Changes to a minibinder against SsgA

The target is the sporulation and cell division protein SsgA from Nocardioidaceae.

Target sequence: MARVVVDTAGWIRGETDAETVEVQMRYDPADPLAVTLAVRGPQGEDTWVFGRDLLADGLRSMVPVGEGAVQVQATSVLTEVSRADSSGAVTVLRLPWWNTREFIRLSQSEVPRGRELCDVDSWVTALTATQEP

Starting binder: HELRVHFSPGAQKFRALLVLIKDHASSLEEIKQIVKNAIAELKKEDNPEYDHLISVLEEVLDEEYDDPQAMMNKLIEMHEQNFKPTIEEIN

The two are predicted to dock like this:
């Protein structure tokens, strides 16, 4: 199983004007439920870590998906990932839709949705099989 | 090992153009003008890596559209058909 990496330009919108950033999308099968967006702007680097299923569902939804601090929605050309901090301030990261779609597609080809924990289940089963009755 | 996805310089420019259109254009005339301006800027760069993109955009301008969404849909379709990524495996 391979790690998946997609580089893209993106746009970040906070409390000030919108600004261009470089984004690297990362998926590691060793952490199979999560995705990482490494965001590099003029002021430094920041990382966003959240559920792969949230990104995948938001990619297909014009209505925001997510009940926590991170929400995802899409247009025909963009995927928008919003993140609220503890004060309630919201930052929106805008990514090209096709880069996000390809990222999800490859990550799910490496580790299918619903099959992320098959190795853990096998290991737990092996551990329970060695217990004495 | 690692899979990296590569998009051509033309694909990257096309995506930026589509975002610009989505953000700023609401009529057929506005979309056409943005596309014409993009072709002009690409031609000024005189970079053969953009020749395919220029050809695709010119093809889109040559067609008739009923409304702005129809033209936007054609642009998206042409992007999908002509600018597929390549995948690099790194061991």
């Amino acid at each position: 199983m391979a790690r998946v990496v997609v580089d893209t330009a993106g746009w970040i919108r906070g409390e000030t004007d919108a600004e261009t950033v470089e984004v690297q999308m990362r998926y590691d099968p060793a952490d199979p439920l999560a995705v990482t967006l490494a965001v590099r702007g003029p002021q430094g680097e920041d990382t966003w870590v959240f559920g792969r299923d949230l990104l995948a569902d938001g990619l297909r939804s014009m209505v925001p998906v997510g009940e926590g601090a991170v929400q995802v929605q899409a247009t025909s050309v963009l995927t928008e990932v919003s993140r609220a901090d503890s004060s309630g301030a919201v930052t929106v990261l805008r990514l090209p839709w096709w880069n996000t779609r390809e990222f999800i597609r490859l990550s799910q080809s490496e580790v299918p949705r619903g099959r992320e924990l098959c190795d853990v289940d096998s290991w737990v089963t092996a551990l329970t099989a060695t217990q004495e009755p | 090992h690692e899979l990296r996805v590569h998009f051509s310089p033309g694909a990257q420019k096309f995506r930026a153009l589509l975002v610009l259109i989505k953000d700023h254009a609401s009529s057929l005339e506005e979309i056409k003008q943005i596309v014409k301006n993009a072709i002009a800027e690409l031609k000024k760069e005189d970079n053969p890596e953009y020749d395919h993109l220029i050809s695709v955009l010119e093809e889109v301008l040559d067609e008739e559209y009923d409304d702005p969404q129809a033209m936007m849909n054609k642009l998206i379709e042409m992007h999908e058909q002509n600018f597929k990524p390549t995948i690099e495996e790194i061991n």

The structures and all effects on binding described here are estimates from computer prediction, and none was measured.

Step 1. K22→E reversed a charge in the binder's first helix, where the lysine had rested against target V77. The design ranked far higher and became the template. E22 kept the V77 contact, and also packed against target T75 and hydrogen-bonded to it. A carboxylate probably suits this target loop because it can accept a hydrogen bond from the threonine hydroxyl while the carbon stem behind it still covers the valine.

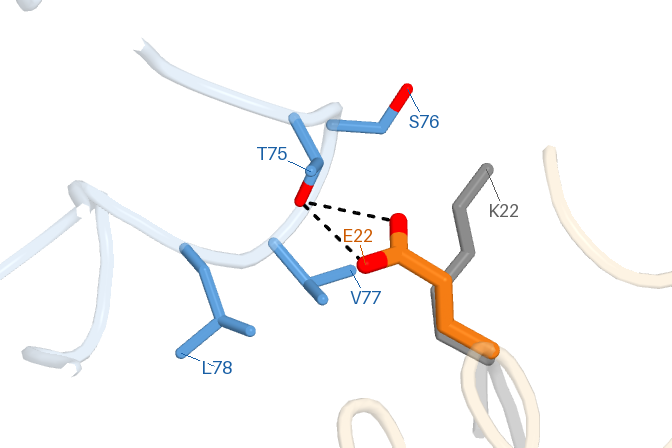
K22→E beside target T75, S76, V77 and L78, with the old side chain in gray, the new one in orange and the target's residues in blue. Dashes in these pictures mark polar contacts in a single prediction; only those that persist from model to model count as bonds in the text.

Step 2. F7→Y added a hydroxyl to a binder loop residue that lay against N99 and E102 of a target helix. The change was predicted to be neutral and was not kept. The tyrosine stayed on N99 and hydrogen-bonded to the backbone of target W98, but no longer packed against E102. The new bond may have merely offset the lost packing.

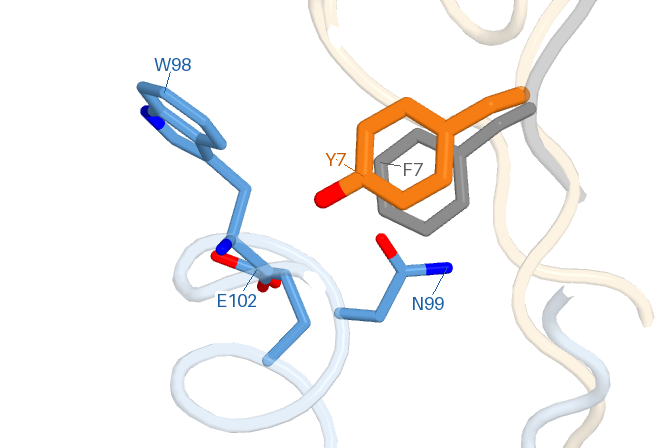
F7→Y with target W98, N99 and E102.

Step 3. H6→T altered a position in the binder's first strand that had no consistent contact with the target. The design ranked lower, so H6 stayed. The threonine made no consistent contact either, and the interface offers no explanation for the decline.

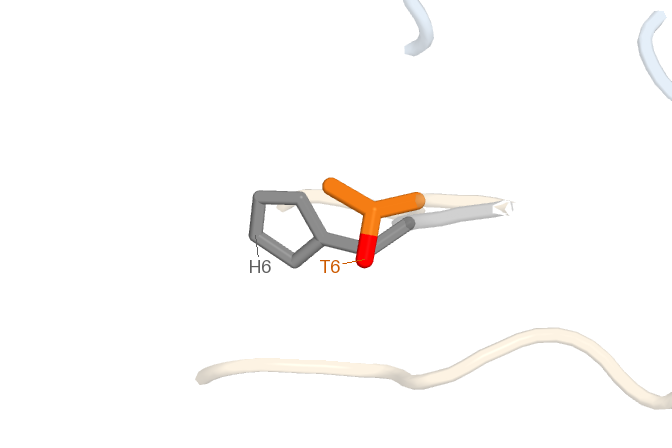
H6→T, with no target residue near enough to be drawn.

Step 4. A16→S and L18→F were made together in the first helix. The alanine had only grazed target W11, while the leucine sat against target V77 and W98. The modelled interface deteriorated, and both changes were dropped. S16 and F18 had the same partners as their predecessors, and binder R15 gained packing on target N99. These contacts do not account for the result. Serine's weaker preference for helices or the bulk of phenylalanine could have contributed, but neither change was tried alone.

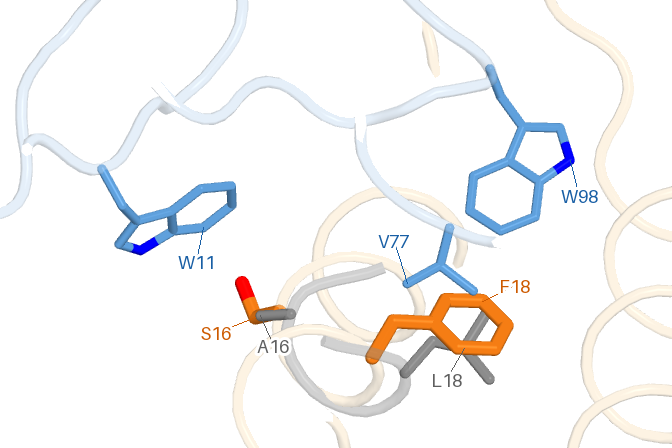
L18→F and A16→S with target W11, V77 and W98.

Step 5. E2→D and L3→M changed the first strand, which paired with a strand of the target. E2 had packed against target V5. L3 had touched target A2 and E110, and its backbone was hydrogen-bonded to target R3 and V5. The pair brought a large predicted loss and was discarded. D2 formed a salt bridge with R3 but left V5, and M3 kept the backbone bonds and A2 but left E110. Reduced side-chain packing may have outweighed the salt bridge, and aspartate is generally a poor strand former, though the share of each change is unknown.

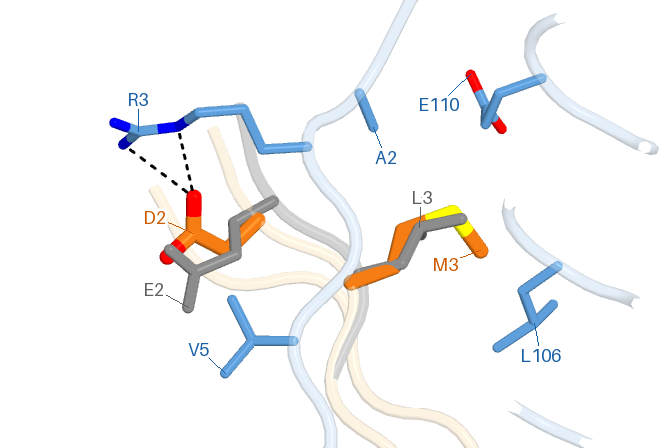
L3→M and E2→D with target A2, R3, V5, L106 and E110.

Step 6. R15→Y replaced a first-helix arginine that lay across target P96 and W98 and hydrogen-bonded to N99. By the model, this design was less likely to bind, and the template was unchanged. The tyrosine packed against target V77 and P96 and hydrogen-bonded to the backbone of V77 and W97, giving up W98 and N99. Binder L18 also lost its contact with W98, although binder P85 gained one. A rigid ring seems to have fitted this site less well than a flexible chain, despite the new hydrogen bonds.

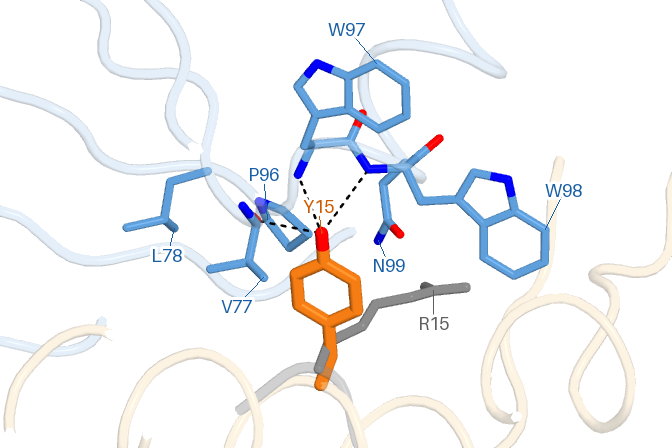
R15→Y with target V77, L78, P96, W97, W98 and N99.

Step 7. F7→H and R15→H put histidines at two binder positions that met the same target helix. F7 had rested on N99 and E102, and R15 on P96 and W98, with a hydrogen bond to N99. The design ranked far lower, and neither change went forward. H7 packed against N99 and hydrogen-bonded to it but lost E102, while H15 retained only W98. The shorter, polar rings probably covered too little of this surface, although the cost cannot be assigned to either one.

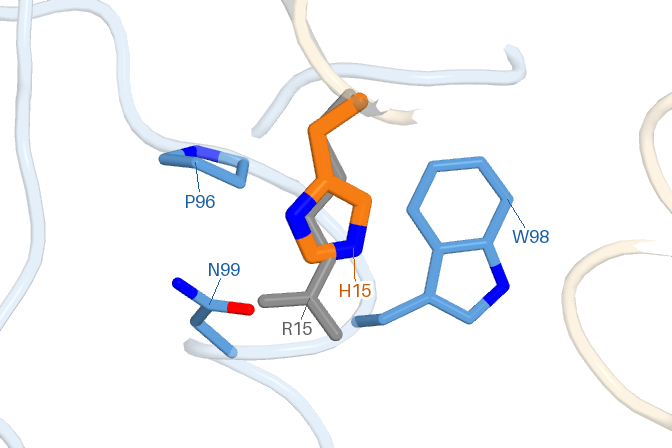
R15→H with target P96, W98 and N99.

Step 8. E2→Q and E22→R removed two negative charges from the binder. E2 had lain against target V5, and E22 had packed on target T75 and V77 and hydrogen-bonded to T75. The combination was predicted to be strongly deleterious and was rejected. The model could not place the binder with confidence, so no new contacts could be read. A poor fit for a positive residue at position 22 would agree with step 1, but E2→Q may have contributed as well.

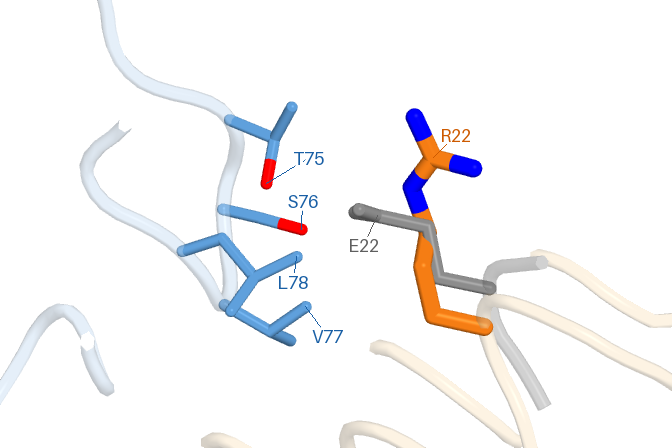
E22→R with target T75, S76, V77 and L78.

Step 9. P85→K changed a loop late in the binder, where the proline packed against target E102. The modelled interface deteriorated sharply, and the proline was retained. The lysine still touched E102 and formed a salt bridge with it, but its charge also came close to target R105. Repulsion from that arginine, or a looser loop without the proline, may have cost more than the salt bridge returned.

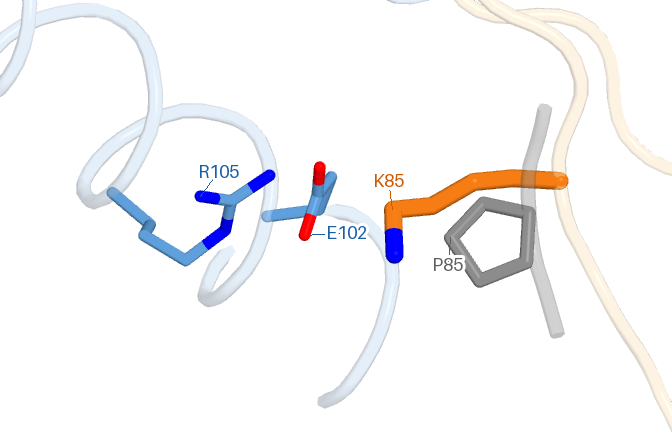
P85→K with target E102 and R105.

Step 10. V5→F enlarged a side chain in the binder's first strand. The valine had packed against target V6 and L106, with its backbone hydrogen-bonded to the target's own V5. The result was a large predicted loss, and the change was dropped. No reliable binding arrangement emerged. Backbone pairing holds this side chain close to the target, so there was probably too little room for a phenyl ring.

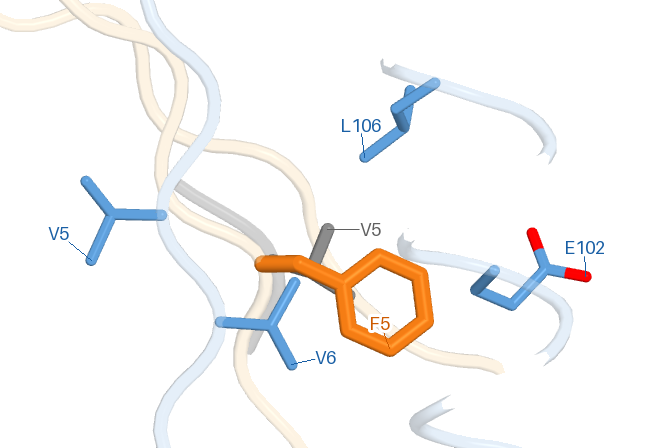
Binder V5→F with target V5, V6, E102 and L106.

Step 11. E2→V and R4→H replaced two charged residues of the same strand. Both had packed against target V5, and R4 had also formed a salt bridge with target D7. The design ranked lower and did not replace the template. V2 touched target R3 and V5, while H4 stayed on V5 and made a hydrogen bond to D7 in place of the salt bridge. Most contacts thus survived, and it is unclear which change caused the decline.

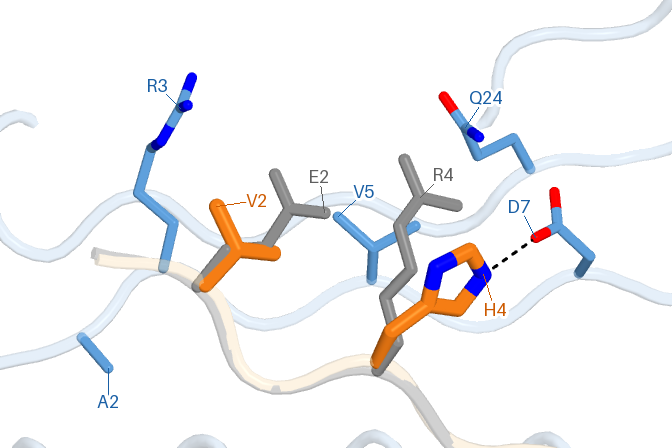
R4→H and E2→V with target A2, R3, V5, D7 and Q24.

Step 12. H1→S and M72→F changed the binder's first residue and a position in its fourth helix. H1 had touched target A2 and made a backbone hydrogen bond with target R3, while M72 had scarcely reached target V77. The pair was predicted to be beneficial, and both changes entered the template alongside E22. S1 kept the backbone bond but lost A2, and F72 packed against V77. Fuller hydrophobic cover of that valine is a plausible reason for the gain, but F72 was never tested apart from S1.

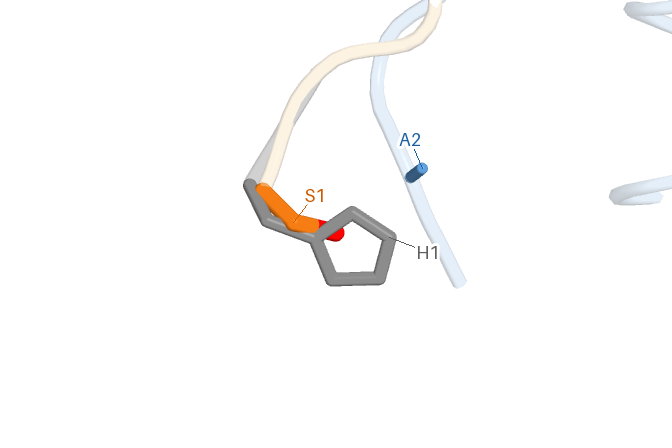
H1→S with target A2.

Step 13. R15→Q put a shorter, uncharged side chain where the arginine had packed against target P96 and W98 and hydrogen-bonded to N99. The modelled interface improved, and this design became the template. Q15 preserved all those contacts. Elsewhere, binder F7 gained packing on W98, binder E80 lost its salt bridge with target R101, and binder D23 came near the like charge of target D17. The site apparently needed no positive charge, and a smaller flexible residue may have let its neighbours settle around W98.

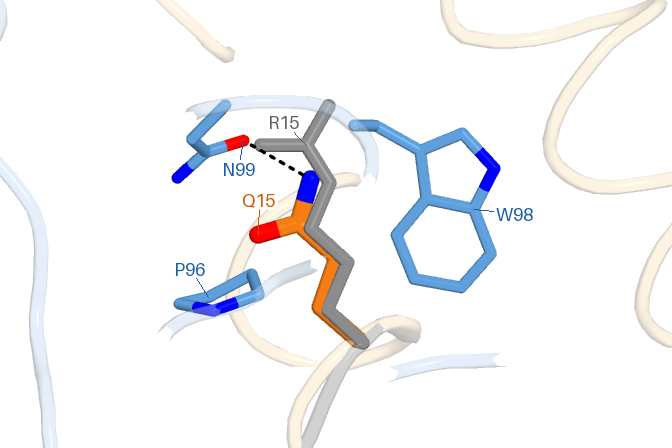
R15→Q with target P96, W98 and N99.

Step 14. R4→Q removed the charge from the strand residue that packed on target V5 and formed a salt bridge with target D7. The design ranked about level with the template, which kept R4. The glutamine lost the salt bridge and only brushed V5, while binder D23 was no longer close to target D17. Either the salt bridge contributed little, or relief of that repulsion made up for it.

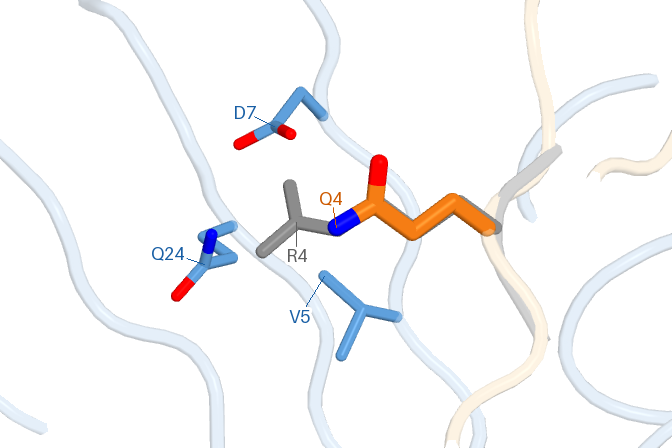
R4→Q with target V5, D7 and Q24.

Step 15. L3→Y placed an aromatic ring where the leucine had touched target A2 and E110 and paired through its backbone with target R3 and V5. There was no clear predicted gain or loss, so L3 remained. The tyrosine reproduced these contacts, and binder E2 gained packing on target R3. Position 3 seems to have had room for a larger side chain without profiting from it.

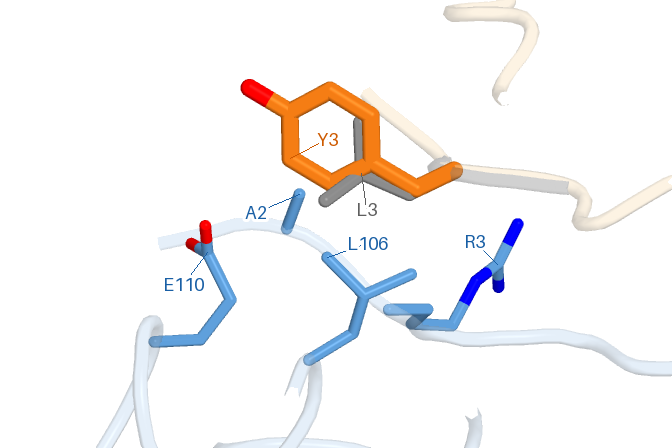
L3→Y with target A2, R3, L106 and E110.

Step 16. Q15→M exchanged an amide for a nonpolar chain of similar length. The glutamine had packed on target P96 and W98 and hydrogen-bonded to N99. By the model, the design was about as likely to bind as the template, and Q15 was kept. Methionine packed against P96, W98 and N99 without the hydrogen bond, and binder D23 was no longer near target D17. Taken with the other variants at position 15, this suggests that a flexible, medium-sized chain mattered more than the bond to N99.

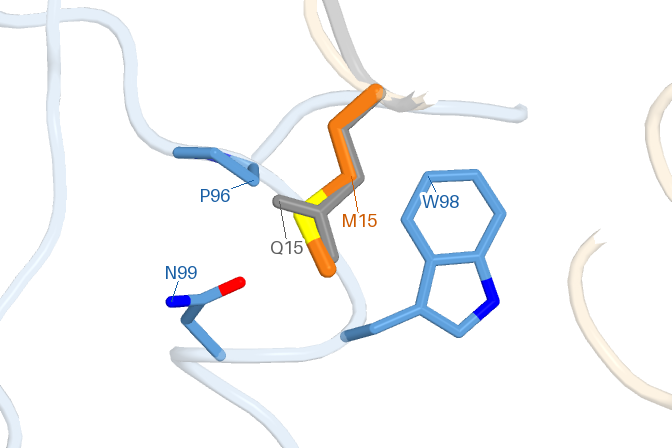
Q15→M with target P96, W98 and N99.

The best design was that of step 13, carrying H1→S, R15→Q, K22→E and M72→F. It ranked far higher than the starting binder, and its interface was predicted with confidence.

Final binder: SELRVHFSPGAQKFQALLVLIEDHASSLEEIKQIVKNAIAELKKEDNPEYDHLISVLEEVLDEEYDDPQAMFNKLIEMHEQNFKPTIEEIN

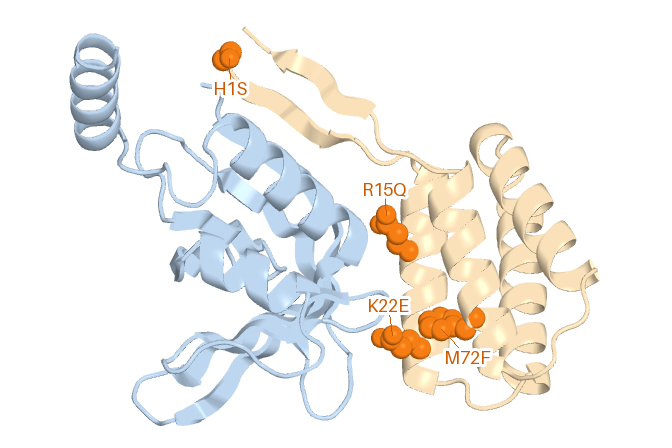
The final complex, with the target in pale blue, the binder in pale orange and the side chains that differ from the start as orange spheres.

The predictions favored a binder whose first residues paired, backbone to backbone, with target R3 and V5. Along that strand they favored the compact valine at binder position 5 and accepted leucine or tyrosine at 3 and arginine or glutamine at 4. E2 and H6 were best left alone, although E2 was only ever changed alongside another residue.

On the target's T75 to V77 loop, the model preferred glutamate at binder position 22, the largest single predicted gain, with L18, F72 and I76 providing hydrophobic cover for V77. Around target P96, W98 and N99, it favored glutamine or methionine at 15 and phenylalanine or tyrosine at 7, with binder L18, H79 and E80 also lying against W98. The remaining contacts included binder V19 on target W11 and L78, D23 with target R94, and I87 on target L106, none of which was varied, and P85 on target E102.

The predictions argued against a bulky ring at binder position 5, a ring at 15, a positive charge at 22 and lysine in place of P85. A new salt bridge or hydrogen bond did not ensure a predicted gain when it displaced packing or brought like charges together.